# Side-chain swaps in a minibinder against a Nudix hydrolase domain-containing protein

The target was a Nudix hydrolase domain-containing protein, possibly a single domain of it: MTAWAAGGPVPRAAPVPYDGARAAKGEVQVGYVGSYVWSLRRVVGSRLLLVPGAQVLLRDDEGRVLFQQRADSGVWELPAGACEEDGDFADAAVRELAEETGLRVDRADLTAFGSLSDPGVHTLTYPNGDVTHCFALCFTAGRWSGELSPDRDEVVRAAFHGIDDPPRPLHPPTSAVLAMFREYRATGRFQAR

The starting minibinder was: SELEEFLREFRELRQYFEDLVEEKGGRLSKEDVEELMRRGRELLEKYVEDIDDDGSTEDDDEMENKMYNLMRAIWYYNQMAAAQ

Predicted complex (target, then binder):
């Protein structure tokens, strides 16, 4: 079985250690290749990975939510990404928001409102056979700076939409996160799903 | 350059995917997905020597990233079509 058929578009190679020293120095990982998940796939192939990550539900003054449209699929989602070595959930949230949209949020302004780890909702099975069960910590923030500048390689555009009128087509796990945020607003209680 | 030649062929493969989506008007079949994945593998093998080599160049990394993103686009499309 070639690595493309079992583990992605690139055949699996002999194990290459994840370079945690780069991550510890705050060096930016660009795209999938070179990421922690990529390094694991080279060792374990398509076997199920449990992957922590963060998502950001960024609000404007009108209570609208920032969505981003993926360049690869045209599908809308919240800014999000996997954790890297030596970083916590907030590090992932801040980094991914900046990289994908250009906007900056202080860690102190992030509020964790829920987590999404239900394997029935957040397990992704890719055409190459890779299986990833995502454990997302979801943050919201109403204070941010910078100007919207989507990374055109990964995000074709980004825009604020009312939470009850999200852009279409919407990534199905994002629908779950929006429902969780509505419940959080209504109850004040952290949402675990 | 090899990267420029790859990107030209990659855009053709991406266009083929988009044309297929428009033509089908719905979920891509297992056969369509397998064909797209096969063409993607052949394209990478043409430009990325020793795909198993862990010492890839920055250009090789970009080629692999582009192909991975196409795989995710195929996945996203079929997820959305199945949700219809």
């Amino acid at each position: 079985m070639t690595a493309w058929a079992a583990g992605g578009p690139v055949p699996r190679a002999a194990p290459v250690p994840y370079d945690g020293a780069r991550a510890a120095k705050g060096e930016v990982q660009v795209g999938y290749v070179g990421s922690y998940v990529w390094s694991l796939r080279r060792v374990v192939g398509s076997r199920l990975l449990l992957v922590p990550g963060a998502q950001v539900l960024l609000r404007d003054d009108e209570g609208r939510v920032l969505f981003q449209q993926r360049a690869d699929s045209g599908v809308w989602e919240l800014p999000a990404g996997a954790c890297e070595e030596d970083g916590d959930f907030a590090d992932a949230a801040v980094r991914e928001l900046a990289e994908e949209t250009g906007l900056r949020v202080d860690r102190a302004d992030l509020t964790a409102f829920g987590s999404l780890s239900d394997p029935g909702v957040h397990t992704l099975t890719y055409p190459n056979g890779d299986v990833t069960h995502c454990f997302a910590l979801c943050f919201t923030a109403g204070r941010w700076s910078g100007e919207l500048s989507p990374d055109r390689d990964e995000v074709v555009r980004a825009a604020f939409h009312g939470i009850d009128d999200p852009p279409r087509p919407l990534h199905p796990p994002t629908s779950a996160v929006l429902a969780m945020f509505r419940e959080y607003r209504a109850t004040g209680r952290f949402q675990a799903r | 350059s090899e990267l420029e030649e790859f990107l030209r062929e990659f855009r053709e493969l991406r266009q083929y995917f988009e044309d297929l989506v428009e033509e089908k008007g719905g979920r891509l079949s297992k056969e369509d997905v397998e064909e797209l994945m096969r063409r993607g593998r052949e394209l990478l093998e043409k430009y990325v020597e020793d795909i198993d080599d862990d010492g890839s160049t920055e250009d090789d990394d970009e080629m692999e990233n582009k192909m991975y993103n196409l795989m995710r686009a195929i996945w996203y499309y079929n997820q959305m079509a199945a949700a219809q």

Binding was never measured, and every structure and effect described here came from computational prediction.

## The third helix and the preceding loop

The first variant changed binder aspartate 54 to glutamate and glutamate 64 to aspartate, and predicted affinity fell. Asp54, in a loop, had no steady partner, whereas Glu64, on helix 3, rested against target Val33. Both swaps preserved charge, so lost reach at position 64 was a plausible cause, but the variant could not be placed reliably on the target.

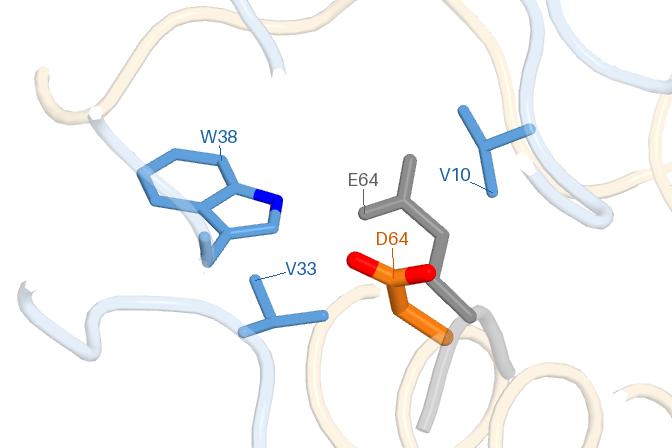
Glutamate 64 to aspartate, overlaid on the baseline pose near target Val10, Val33 and Trp38, with the old side chain gray, the new one orange and target residues blue. Only one of the repeated predictions is pictured each time, with dashes for its possible hydrogen bonds; the discussion ignores those that don't recur across predictions.

Changing binder tyrosine 76 to arginine was predicted to impair binding severely. The helix 3 tyrosine had nestled among target Arg70, Ser73, Val75 and His171, and no convincing complex emerged without it. Arginine probably fitted poorly because it replaced a broad ring with a flexible, positive chain beside target Arg70.

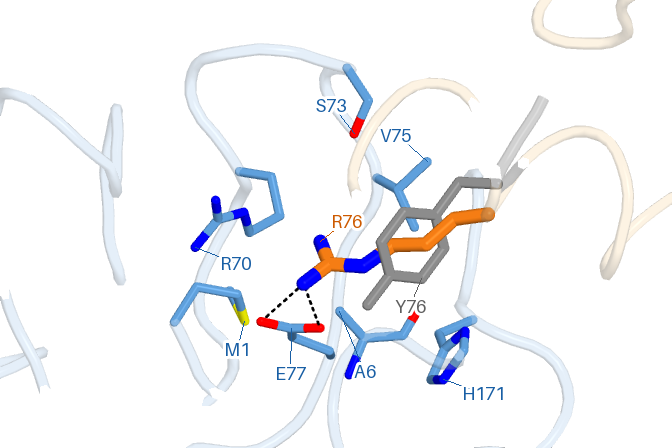
Tyrosine 76 to arginine, among target Arg70, Ser73, Val75, Glu77 and His171.

With binder aspartate 54 to phenylalanine, asparagine 65 to phenylalanine and asparagine 69 to tyrosine, the modelled interaction got weaker. On helix 3, Asn65 had hydrogen-bonded to the backbone of target Tyr32 and Val33, and Asn69 had touched target Asp72. Phenylalanine's inability to form those bonds may have mattered, though three swaps and an uncertain pose left the cause open. The starting design remained the baseline.

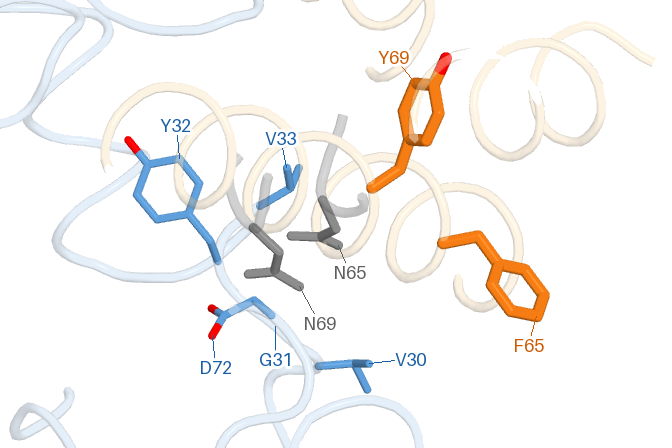
Asparagine 65 to phenylalanine and asparagine 69 to tyrosine, overlaid on the baseline pose beside target Tyr32, Val33 and Asp72.

## The second helix

Swapping binder leucine 44 to tyrosine was predicted to boost binding greatly, and this variant became the baseline. Leucine had touched target Pro9, whereas tyrosine lay against target Asn128. The binder shifted, bringing its Phe17, Glu18 and Val21 onto target Trp4 while giving up other contacts, including a hydrogen bond from its Trp75 to the backbone of target Thr125. The benefit may therefore have come from reseating the binder as well as from the ring's own packing.

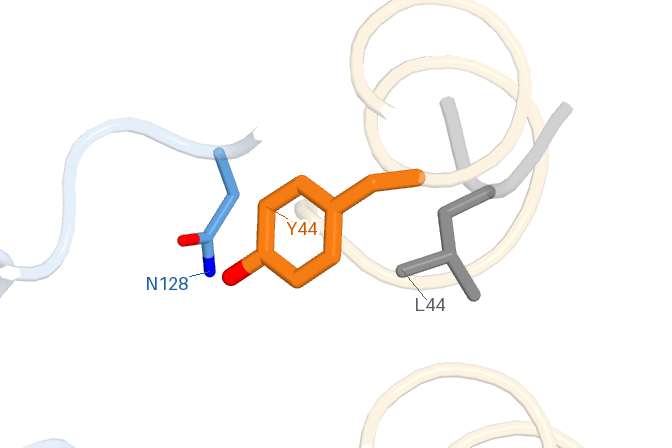
Leucine 44 to tyrosine beside target Asn128, with the old binder overlaid on the new pose.

## Along the third helix

Binder aspartate 61 to tryptophan left predicted affinity about the same and was not kept. The large ring retained the contact with target Val33 and added target Pro15 and Pro17. Aromatic rings often pack well on prolines, so the contacts did not explain the lack of benefit.

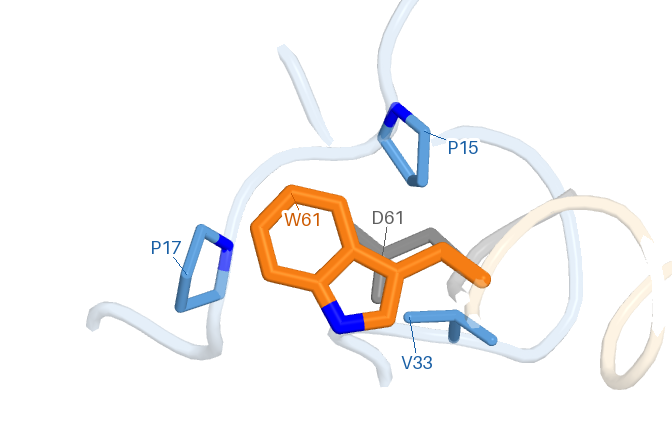
Aspartate 61 to tryptophan, with target Pro15, Pro17 and Val33.

Predicted affinity was lower after binder aspartate 52 to tyrosine, arginine 72 to asparagine and glutamine 79 to tryptophan. Tyr52, in the loop, leaned on target Arg42. Asn72 hydrogen-bonded to target Asp72 and Tyr126, but lacked arginine's salt bridge to that aspartate. Trp79 spread over target residues 121–123 and 171–173, but lacked glutamine's hydrogen bond to the target Val121 backbone. The extra packing perhaps failed to repay these polar losses.

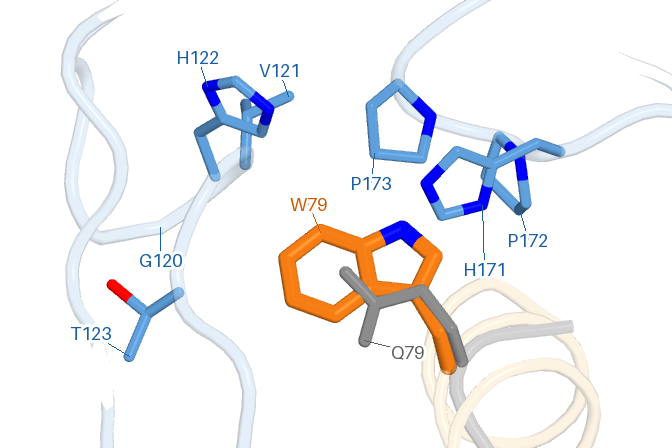
Glutamine 79 to tryptophan, with target Val121, His122, Thr123 and Pro172.

Pairing binder methionine 71 to phenylalanine with glutamine 79 to histidine left the modelled interaction essentially unchanged, and neither swap was kept. Phe71 met the same target residues as methionine, Tyr126, Pro127 and Asn128, while His79 preserved the bond to the target Val121 backbone. The pose shifted, and new hydrogen bonds elsewhere may have offset lost packing on target Trp4.

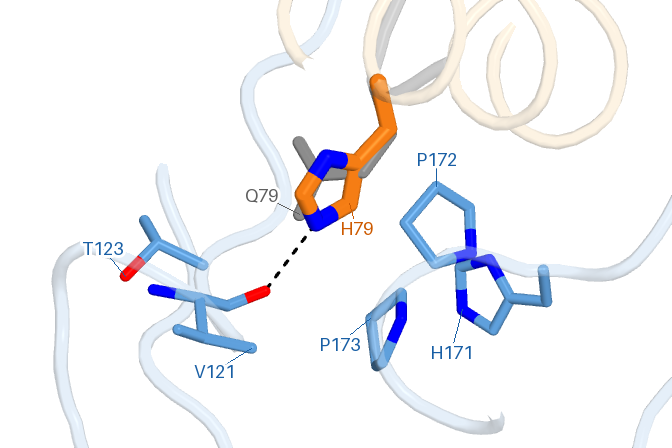
Glutamine 79 to histidine, near target Val121, Pro172 and Pro173.

## The first helix and its neighbors

Changing binder valine 21 to glutamate made no appreciable difference to predicted affinity, so the baseline stood. Valine had touched target Trp4, whereas glutamate only grazed target Ser73. Binder Phe17 and Glu18 also left that tryptophan, while binder Arg41 gained a hydrogen bond to the target Pro127 backbone. Either the lost packing contributed little or the new bond compensated.

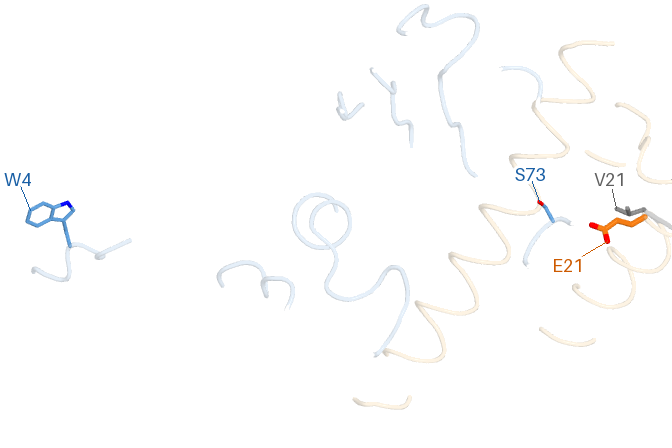
Valine 21 to glutamate, with target Trp4 and Ser73.

Binder phenylalanine 17 to glutamate, tyrosine 44 to histidine and isoleucine 74 to tryptophan were together predicted to diminish binding sharply. The original residues, one per helix, had contacted target Trp4, Asn128 and Pro127, respectively. No dependable pose remained to show whether the added charge, smaller ring or extra bulk was responsible.

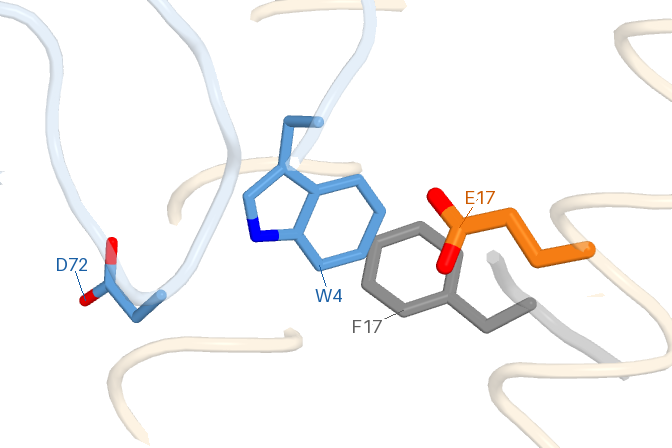
Phenylalanine 17 to glutamate, overlaid on the baseline pose near target Trp4 and Asp72.

After binder tyrosine 44 to glutamate and aspartate 52 to asparagine, predicted affinity fell steeply, and the binder's placement became uncertain. Asp52 had merely brushed target Arg42, so removing the ring that lay on target Asn128 was the likelier cause, consistent with tyrosine's earlier advantage over leucine.

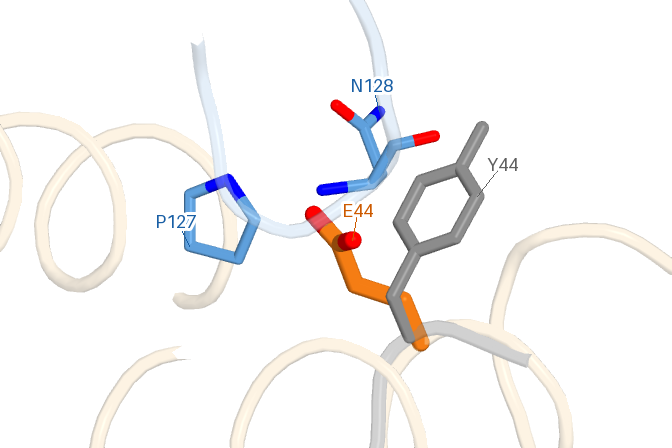
Tyrosine 44 to glutamate, overlaid on the baseline pose beside target Pro127 and Asn128.

With binder arginine 14 to leucine and tryptophan 75 to valine, predicted affinity rose, and both swaps joined the baseline. Arg14 had hydrogen-bonded to the target Asp72 backbone, whereas Leu14 hardly reached target Trp4. On helix 3, valine kept tryptophan's contact with target Leu124 and exchanged target Thr125 and His171 for Tyr126. Binder Met37 and Arg41 gained contacts nearby. A smaller side chain may have let the helices settle against this target strand, although neither swap was tested alone.

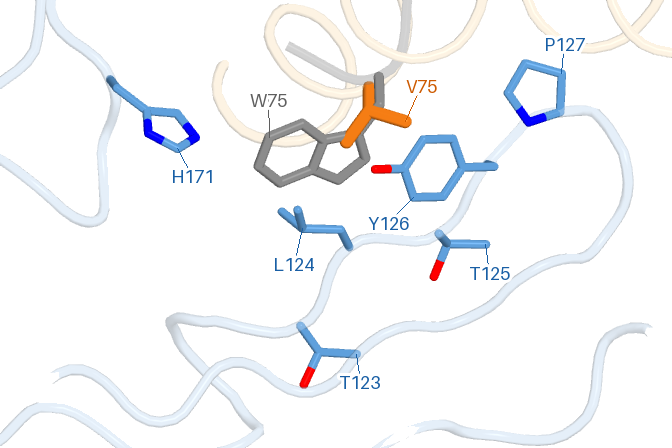
Tryptophan 75 to valine, with target Leu124, Thr125, Tyr126 and His171.

## The third helix against the target's strands and loops

The next variant combined binder lysine 66 to arginine, alanine 73 to lysine and tyrosine 76 to valine, and the modelled interaction weakened. Position 66 had no steady partner either way, and Lys73 added a hydrogen bond to the target Asp72 backbone. Val76 still touched target Ser73 and Val75 but lost target Arg70, His171 and a hydrogen bond to Glu77. Losing the tyrosine was again the probable cost.

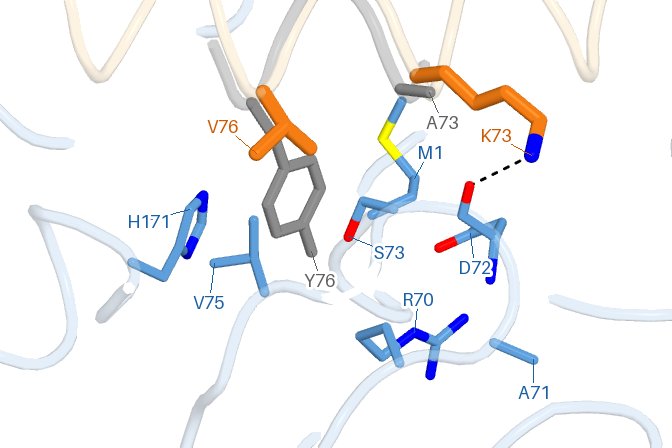
Tyrosine 76 to valine and alanine 73 to lysine, with target Arg70, Asp72, Ser73, Val75 and His171.

Binder glutamine 15 to phenylalanine with tyrosine 68 to phenylalanine gave a much lower predicted affinity. Position 15, on helix 1, made no lasting contact in either form. Phe68 stayed against target Tyr32 and Tyr126 but lacked the hydroxyl that had bonded to target Asp130. The binder moved, and its Arg72 lost the salt bridge to target Asp72. The hydroxyl may have helped hold the pose, though an effect of Phe15 could not be excluded.

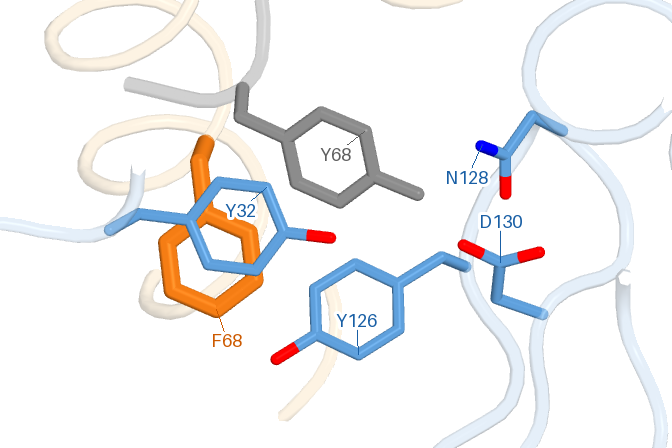
Tyrosine 68 to phenylalanine, with target Tyr32, Tyr126 and Asp130.

On its own, binder tyrosine 77 to leucine was predicted to impair binding heavily. Tyrosine had lain against target Ser73 and Val75 and hydrogen-bonded to the serine's backbone. Leucine offered neither ring nor hydroxyl, which probably explained why no reliable complex emerged.

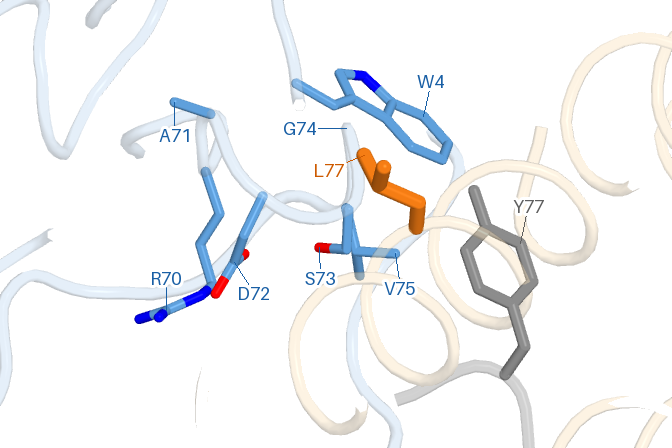
Tyrosine 77 to leucine, overlaid on the baseline pose near target Ser73, Gly74 and Val75.

Swapping binder asparagine 65 to arginine made the modelled interaction far weaker. The short amide had bonded to the backbone of target Tyr32 and Val33, whereas arginine found no steady partner. The pose shifted, again breaking the salt bridge from binder Arg72. Arginine is a capable hydrogen-bond donor, so the site seemed to depend on asparagine's length and geometry.

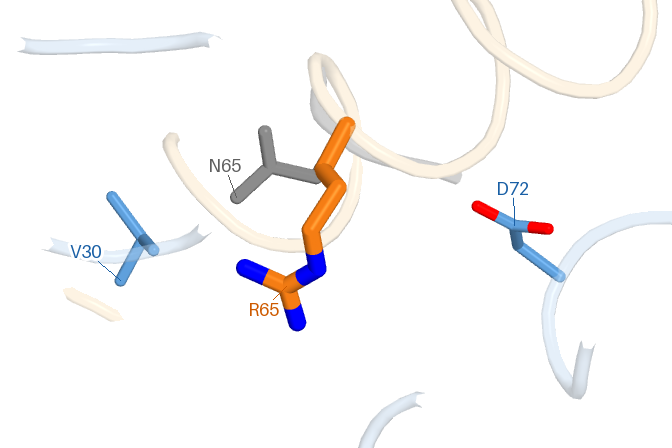
Asparagine 65 to arginine near target Val30 and Asp72, with the old binder overlaid on the new pose.

Binder glutamate 18 to lysine, valine 75 to alanine and glutamine 79 to arginine were together predicted to improve binding, and all were kept. Lys18, on helix 1, lost the contact with target Trp4, while Ala75 still met target Leu124 and Tyr126. Arg79 traded glutamine's bond to target Val121 for bonds to the backbone of target Gly120 and Thr123, and lay along target Pro172 and Pro173. Longer reach at 79 and less bulk at 75 may have suited the shifted pose, but their contributions were not separated.

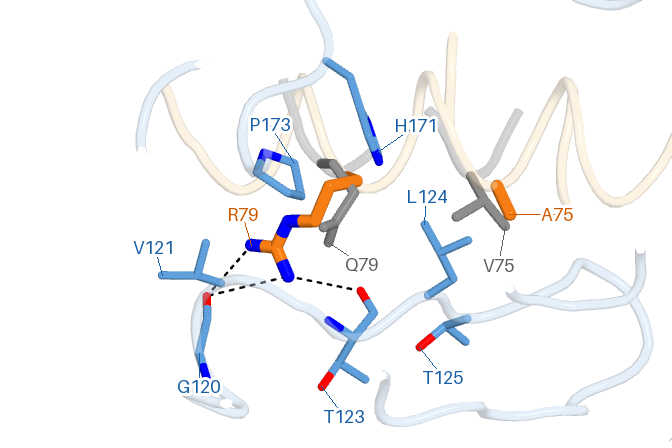
Glutamine 79 to arginine and valine 75 to alanine, with target Gly120, Val121, Thr123, Leu124 and Pro173.

## The whole interface

That variant was the best overall, with a confidently modelled interface and far higher predicted affinity than the start. It carried Leu14, Lys18, Tyr44, Ala75 and Arg79: SELEEFLREFRELLQYFKDLVEEKGGRLSKEDVEELMRRGRELYEKYVEDIDDDGSTEDDDEMENKMYNLMRAIAYYNRMAAAQ

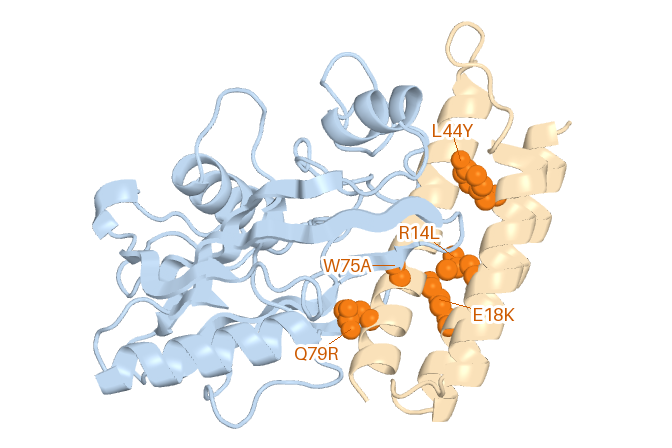
The final complex, with the target pale blue, the binder pale orange and side chains that differ from the start as orange spheres.

The predictions favored an interface carried by binder helix 3 and supported by helix 2. Single swaps gave the firmest evidence: binder Tyr44 against target Asn128, a compact Asn65 bonding to the target backbone, and Tyr76 and Tyr77 combining ring packing with hydrogen bonds. Combined swaps more tentatively favored a binder with the Tyr68 hydroxyl, Arg72 paired with target Asp72, a small residue at 75 and a long hydrogen-bond donor at 79.

The predictions disfavored replacing those tyrosines, enlarging binder position 65 or putting arginine at 76. They gave no reward for bulk alone, as with tryptophan at 61, and generally favored side chains that fitted the available space while keeping their polar partners.